# Substitutions in a minibinder against a RelE/StbE family toxin

The target was a bacterial addiction module toxin of the RelE/StbE family.

Target sequence: MKVVWTEPARQDLRQIFEYIAEDSPKAASKLLSIIQERAVLLQDNPHMGRMGRVDGTRELVIAGTTYILPYRVKDNQIQILAVFHEARQWPETFELN

Starting binder sequence: MSEEERVRRLREAIEKYGVAFFTQLQLELDPDNSPEKKRERKRNVRKFLRLARRVIERNGAALSPKEVFRLALVDFLLHQLDVAGGQVDDDDDQ

Predicted starting complex, target first:
């Protein structure tokens, strides 16, 4: 079963990589390696993530990081829906206008 | 200096210094010297360079060599996600 990165998830990753790579290209490359290793496990274990907040979804916590991958299993694919970083939520706690 | 000359110099900087830096990053992340890994790193260099040329084509001489490197690296990382997902969509293997 293949892992497919949805356009919203790809845009989340692009923003994350661009931010990190400005100061550390090496750190951005390491993050990719970690994400790939975890996502490859989903190919053999589609249900290894915890139950997601949205019905029909699951969430993969990327060990060793603060990133979470919401995903769903649909059309014989593992579809990554977004890339969520806990530190980014801080700007949203006050409405952050 | 003409726009075309600035673009040419930017391409040369990427081919000399950007490729060297990209190669060093690959070795720092995985120092395995097996023949298979050496071939993989060469393929990755070719892909990185192609992506860097596309960044230059889109932006002309507006970007510094560091900015070109950064954007090409990000494009490369995102492409690697597609390859790892088991769907090859660019025909880069041709």
């Amino acid at each position: 079963m293949k892992v497919v990165w949805t356009e919203p998830a790809r845009q989340d990753l692009r923003q994350i990589f661009e931010y990190i790579a400005e100061d550390s290209p090496k750190a951005a490359s390491k993050l990719l390696s970690i994400i790939q290793e975890r996502a490859v496990l989903l190919q053999d274990n589609p249900h290894m993530g915890r139950m997601g907040r949205v019905d029909g979804t699951r969430e993969l916590v990327i060990a060793g990081t603060t990133y979470i991958l919401p995903y769903r299993v649909k059309d014989n694919q593992i579809q990554i829906l977004a890339v969520f970083h806990e530190a980014r939520q801080w700007p949203e706690t006050f409405e952050l206008n | 200096m003409s726009e075309e000359e600035r673009v040419r110099r930017l391409r040369e900087a990427i081919e000399k210094y950007g490729v060297a830096f990209f190669t060093q990053l690959q070795l720092e992340l995985d120092p395995d010297n097996s023949p298979e890994k050496k071939r993989e790193r060469k393929r990755n260099v070719r892909k990185f360079l192609r992506l860097a040329r596309r960044v230059i084509e889109r932006n002309g001489a507006a970007l510094s060599p560091k900015e070109v490197f950064r954007l090409a690296l990000v494009d490369f990382l995102l492409h690697q996600l597609d390859v790892a997902g088991g769907q090859v969509d660019d025909d880069d293997d041709q």

All structures and binding outcomes here came from prediction, and none was measured.

## Trial 1: L81F

When it came to L81F, predicted binding got worse. L81, in the binder's third helix, had rested against target W5, L13 and L32. Phenylalanine kept those neighbors and also reached F17, I35 and Q36, but binder E28 lost its salt bridge to target K26, and binder F69 left target P25. The ring may have fitted only by shifting the binder. The starting design remained the template, meaning the best design so far.

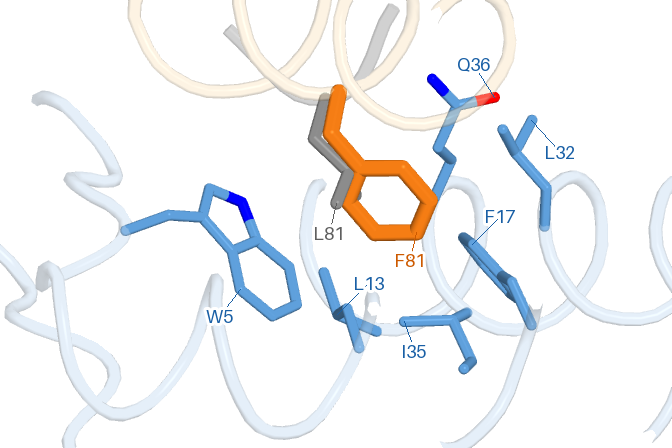
L81F, with the old side chain in gray, the new one in orange, and target W5, L13, F17, L32, I35 and Q36 in blue. Dashes in these pictures mark polar contacts in a single prediction; the text counts only contacts that most of the models share.

## Trial 2: V74L+A84G

With V74L+A84G, the complex was predicted to form less readily. Both positions lay in helix 3. Valine had touched target R14, F17 and E18; leucine lost E18, and neighboring binder D75 lost its salt bridge to R14. Glycine gave up alanine's faint contact with target Q36. Crowding at 74 or a helix loosened by glycine could have been responsible, and neither substitution was kept.

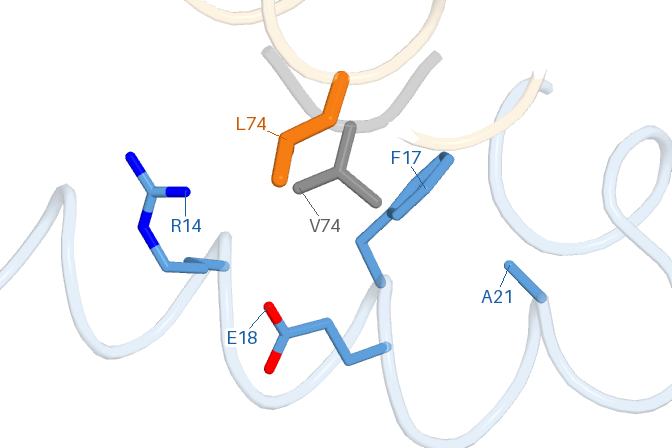
V74L beside target R14, F17, E18 and A21.

## Trial 3: L77Q+Q80V+D82S

Predicted affinity for the L77Q+Q80V+D82S variant fell sharply, and the binder could not be placed reliably. In the template's third helix, L77 lay against target F17, A28, S29 and L32, Q80 had a backbone hydrogen bond with target Q36, and D82 formed a salt bridge with target R10. Putting a polar amide on a largely hydrophobic patch was a plausible cause, though the other substitutions could have contributed.

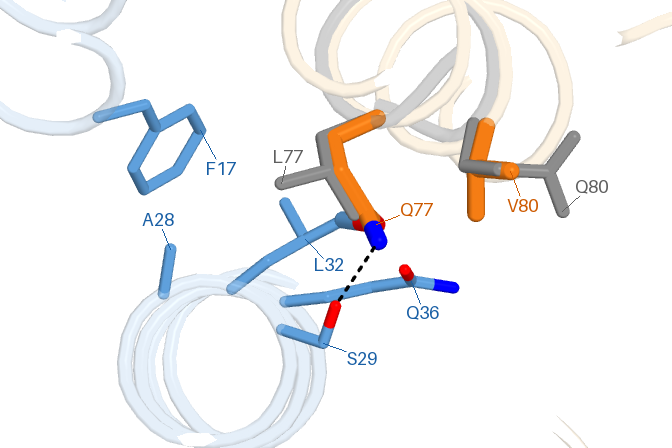
L77Q+Q80V with target F17, A28, S29, L32 and Q36.

## Trial 4: E28M+L81E+G86Y

E28M+L81E+G86Y greatly weakened modelled binding and left no dependable docked structure. Methionine removed the helix 1 charge that had paired with target K26, while loop residue G86 had only grazed target K2. My main suspect was L81E, since a carboxylate among target W5, L13 and L32 would give up water without finding a countercharge.

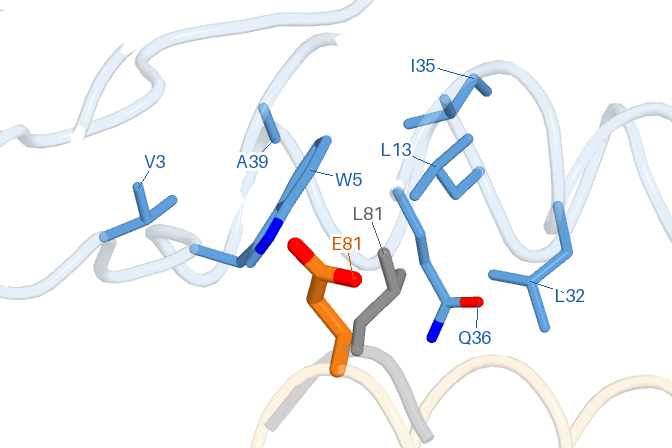
L81E laid onto the earlier design's pose, among target V3, W5, L13, L32, I35, Q36 and A39.

## Trial 5: E28D+R70Y

For E28D+R70Y, computed binding to the target got worse. The shorter aspartate hardly reached target K26, so the salt bridge was gone. In helix 3, tyrosine covered target A21 and E22 as arginine had, but without a positive charge beside that acidic stretch. Either electrostatic loss might have explained the result, and the template stayed unchanged.

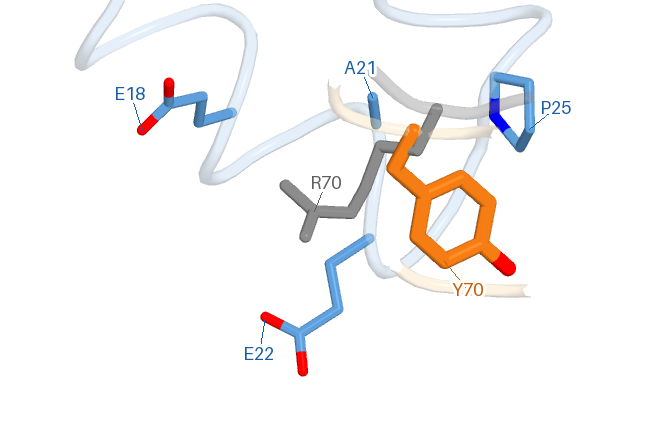
R70Y near target E18, A21, E22 and P25.

## Trial 6: L73W+V74L

Once the binder carried L73W+V74L, its complex was expected to form far less readily, and its position became uncertain. L73 had leaned on target P25, and V74 on target R14, F17 and E18. Enlarging adjacent residues on this face probably held helix 3 off the surface. V74L had now appeared in two weaker variants, though never alone.

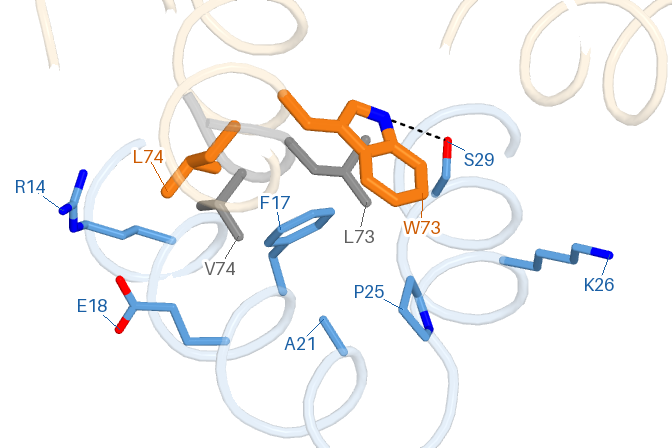
L73W+V74L with target R14, F17, E18, A21, P25, K26 and S29.

## Trial 7: L73S+Q87E

Predicted affinity for L73S+Q87E dropped steeply, with no trustworthy binding mode. Serine removed most of the hydrocarbon that had covered target P25, while Q87, in the binder's tail, had only brushed target K2. Together with the previous trial, this hinted that position 73 suited a medium-sized hydrophobe, although both tests included another substitution.

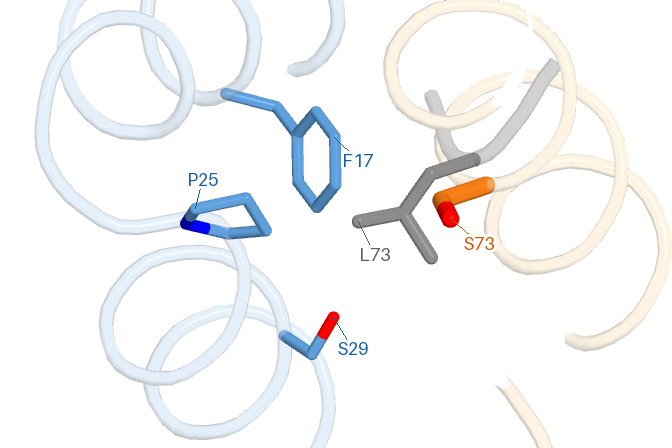
L73S near target F17, P25 and S29.

## Trial 8: L29F+L77I

L29F+L77I weakened predicted binding severely, and no convincing complex emerged. Binder L29, in helix 1, had contacted target S29 and K30, while L77 had occupied the patch around target F17 and L32. Both replacements were hydrophobic, so shape was the likelier problem: phenylalanine is bulkier than leucine, and isoleucine branches closer to the backbone.

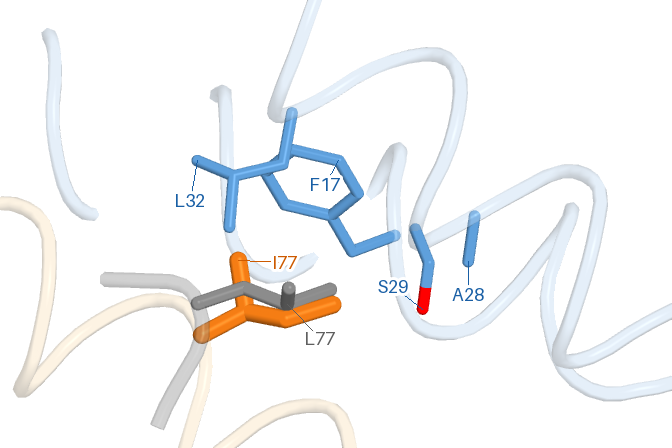
L77I against target F17, A28, S29 and L32.

## Trial 9: Q80M

When it came to Q80M, predicted binding got better. This helix 3 position kept its backbone hydrogen bond with target Q36. Elsewhere, binder R70 gained a hydrogen bond to the backbone of target E18, and binder L71 met that same residue. Binder E28 still touched target K26 but lost the salt bridge, and binder F69 and L78 left target P25 and L13, respectively.

The contacts gave no clear reason for the gain, though methionine may have suited the edge of the hydrophobic patch. This variant became the template.

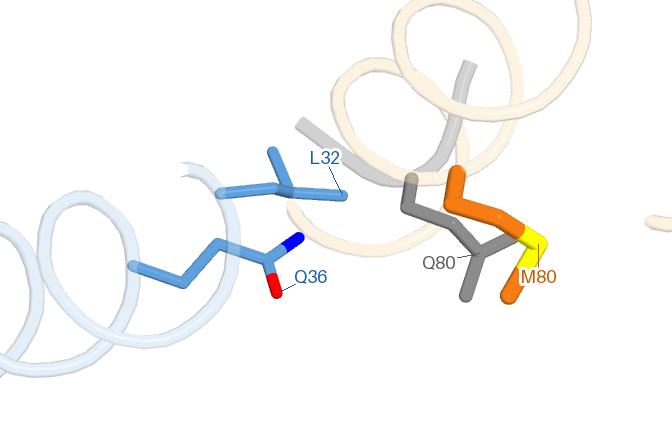
Q80M beside target L32 and Q36.

## Trial 10: E28K+L77Y+L81I

With E28K+L77Y+L81I, the modelled complex formed much less readily and had no reliable arrangement. Lysine put a positive charge where glutamate had touched target K26. The other substitutions reshaped both leucines flanking target L32, with L77 also covering target F17 and L81 meeting target W5. Repulsion and poor fit were both credible explanations.

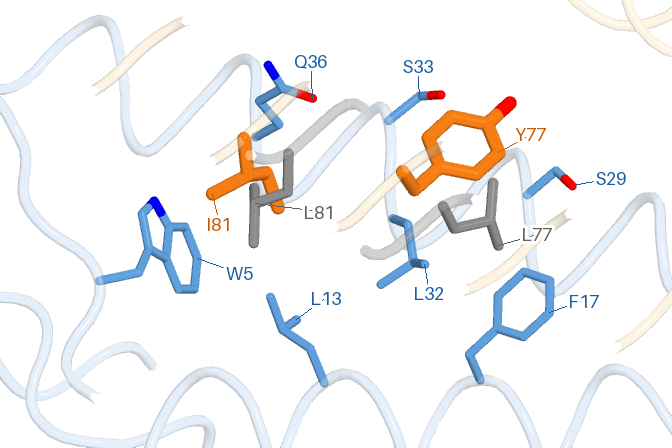
L77Y+L81I with target W5, L13, F17, S29, L32, S33 and Q36.

## Trial 11: F21W+V74A

Predicted affinity for the F21W+V74A variant went up. In helix 1, tryptophan took over phenylalanine's contact with target P25, offering a broader aromatic face to the proline ring. Alanine at 74 kept target F17 and E18 but no longer reached R14. Binder L78 regained target L13, while binder E28 left target K26.

A smaller residue at 74 may have let the helix settle, consistent with the poorer V74L variants, but W21 could equally have supplied the gain. Both were carried forward.

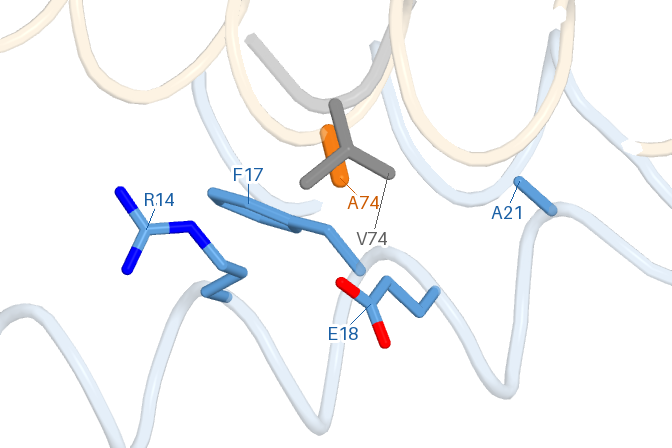
V74A beside target R14, F17, E18 and A21.

## Trial 12: L25Y+R70A+D75Q

L25Y+R70A+D75Q greatly weakened computed binding, leaving the binder's placement unresolved. Binder L25, in helix 1, had sat against target P25 and K26. R70 had touched target A21 and E22 and hydrogen bonded to the E18 backbone, while D75 had paired with target R14. Alanine could not supply that side-chain hydrogen bond, nor glutamine the salt bridge, and tyrosine added bulk, so the cause could not be narrowed down.

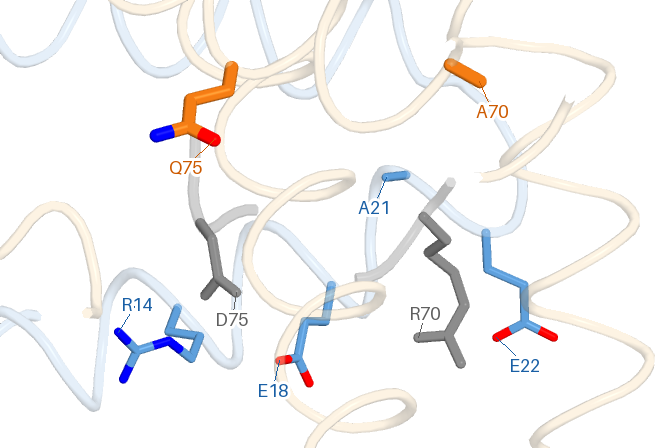
R70A+D75Q laid onto the earlier design's pose, near target R14, E18, A21 and E22.

## Trial 13: L81A

For L81A, predicted binding got much worse. Leucine had nestled against target W5 and L32, whereas alanine only skimmed L32 and Q36. As a lone substitution, this was direct evidence that the side chain mattered, probably by filling a hydrophobic hollow. Since phenylalanine had also fared worse, the site appeared to favor something close to leucine's size.

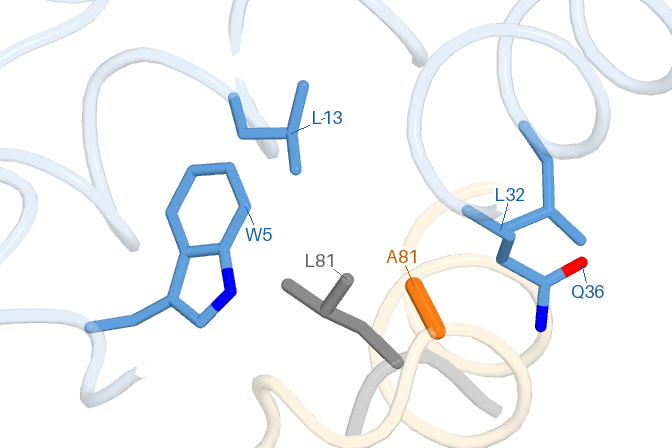
L81A with target W5, L13, L32 and Q36.

## Trial 14: L63P+D82L+G85S

After L63P+D82L+G85S, the complex was expected to form more readily. Near the end of helix 3, L82 traded aspartate's salt bridge with target R10 for nonpolar contact with R10 and W5. S85 lightly touched target V3 and W5 as well as K2, which glycine had grazed. Loop position 63 had no stable target contact before or after.

Binder L81 also gained target I35, and binder Q87 gained target V4, although binder L78 left target F17 and binder D75 came near the like-charged target E18. Better coverage around W5 seemed the likeliest benefit, but no substitution was isolated. All three entered the template.

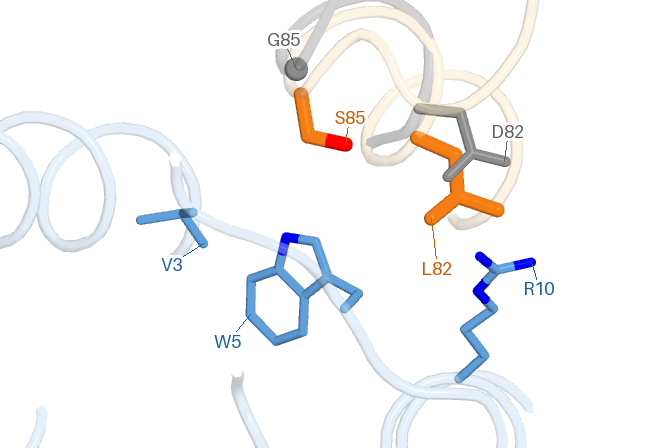
D82L+G85S with target V3, W5 and R10.

## Trial 15: R58Q

Predicted affinity for the R58Q variant stayed about the same. Neither arginine nor glutamine at this helix 2 position made lasting contact with the target, which fitted the neutral result. The close approach of binder D75 to target E18 disappeared without evident benefit, and the template kept R58.

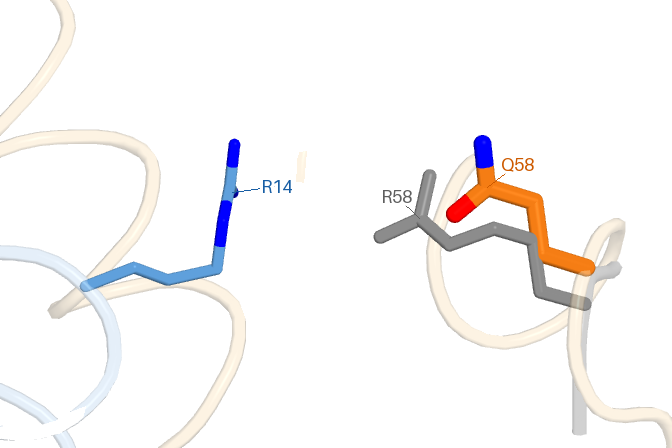
R58Q shown with target R14.

## Trial 16: L78A

L78A substantially weakened predicted binding. From helix 3, leucine had lain against target R10, L13 and R14; alanine lost these and touched only F17. Binder L81 picked up target L13, evidently without compensating. Arginine has a hydrocarbon stem below its charged tip, so leucine had probably been burying a useful nonpolar surface even between charged residues.

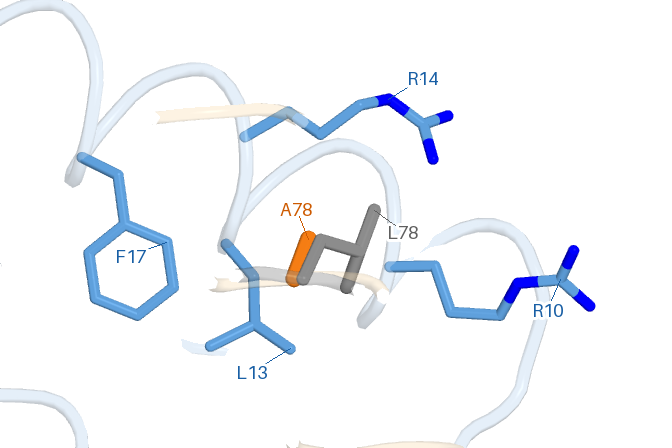
L78A among target R10, L13, R14 and F17.

## Trial 17: L77Y+Q87V

When it came to L77Y+Q87V, modelled binding got far worse, with no credible docking. L77 had fitted against target F17, A28, S29 and L32, where tyrosine was probably too large. However, Q87 in the tail had by then come to touch target V4 and W5 and hydrogen bond to the W5 backbone, so its replacement could also have hurt.

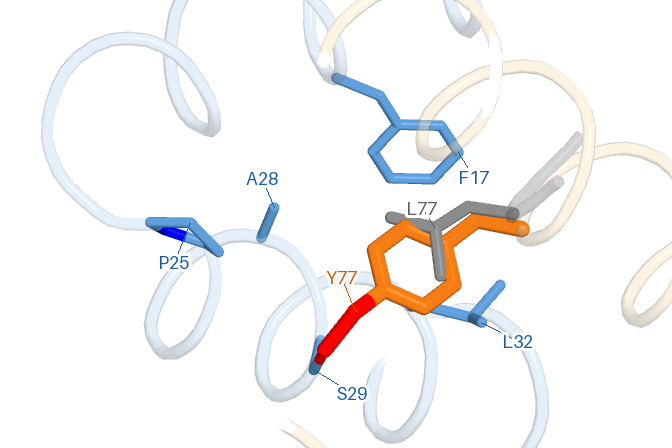
L77Y with target F17, P25, A28, S29 and L32.

## The resulting design

The best design came from trial 14 and carried F21W+L63P+V74A+Q80M+D82L+G85S. Its predicted binding was far better than the starting design's, and its interface was modelled with confidence.

Final binder sequence: MSEEERVRRLREAIEKYGVAWFTQLQLELDPDNSPEKKRERKRNVRKFLRLARRVIERNGAAPSPKEVFRLALADFLLHMLLVASGQVDDDDDQ

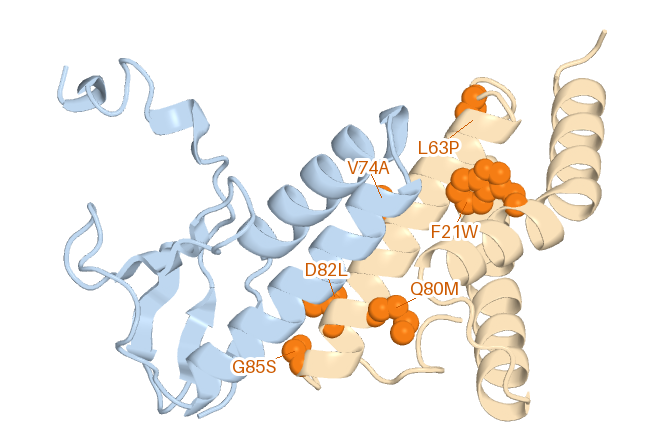
The final complex, with the target in pale blue, the binder in pale orange, and side chains differing from the start as orange spheres.

## What the predictions favored for this target

The predictions favored a helix presenting leucines to the target's hydrophobic surface around W5, L13, F17 and L32. The firmest evidence was for binder L78 and L81, where alanine alone was very costly; phenylalanine at 81 also lost ground. Every variant replacing L73 or L77 fared far worse, though each carried other substitutions.

Around that core, the favored binder had methionine at 80, a small residue at 74, an aromatic at 21 against target P25, and leucine at 82 against target W5 and R10. Of these, only M80 was tested alone. It also retained L25 and L29 along target P25 to K30, R70 beside target E22, D75 paired with target R14, and Q87 bonded to the target W5 backbone.

The patterns to avoid were shrinking the core leucines, replacing them with polar, aromatic or beta-branched residues, and adding bulk at 73 and 74. Salt bridges to target K26 and R10 were both lost in variants with better predicted binding, suggesting that close nonpolar fit mattered more than keeping every charge pair.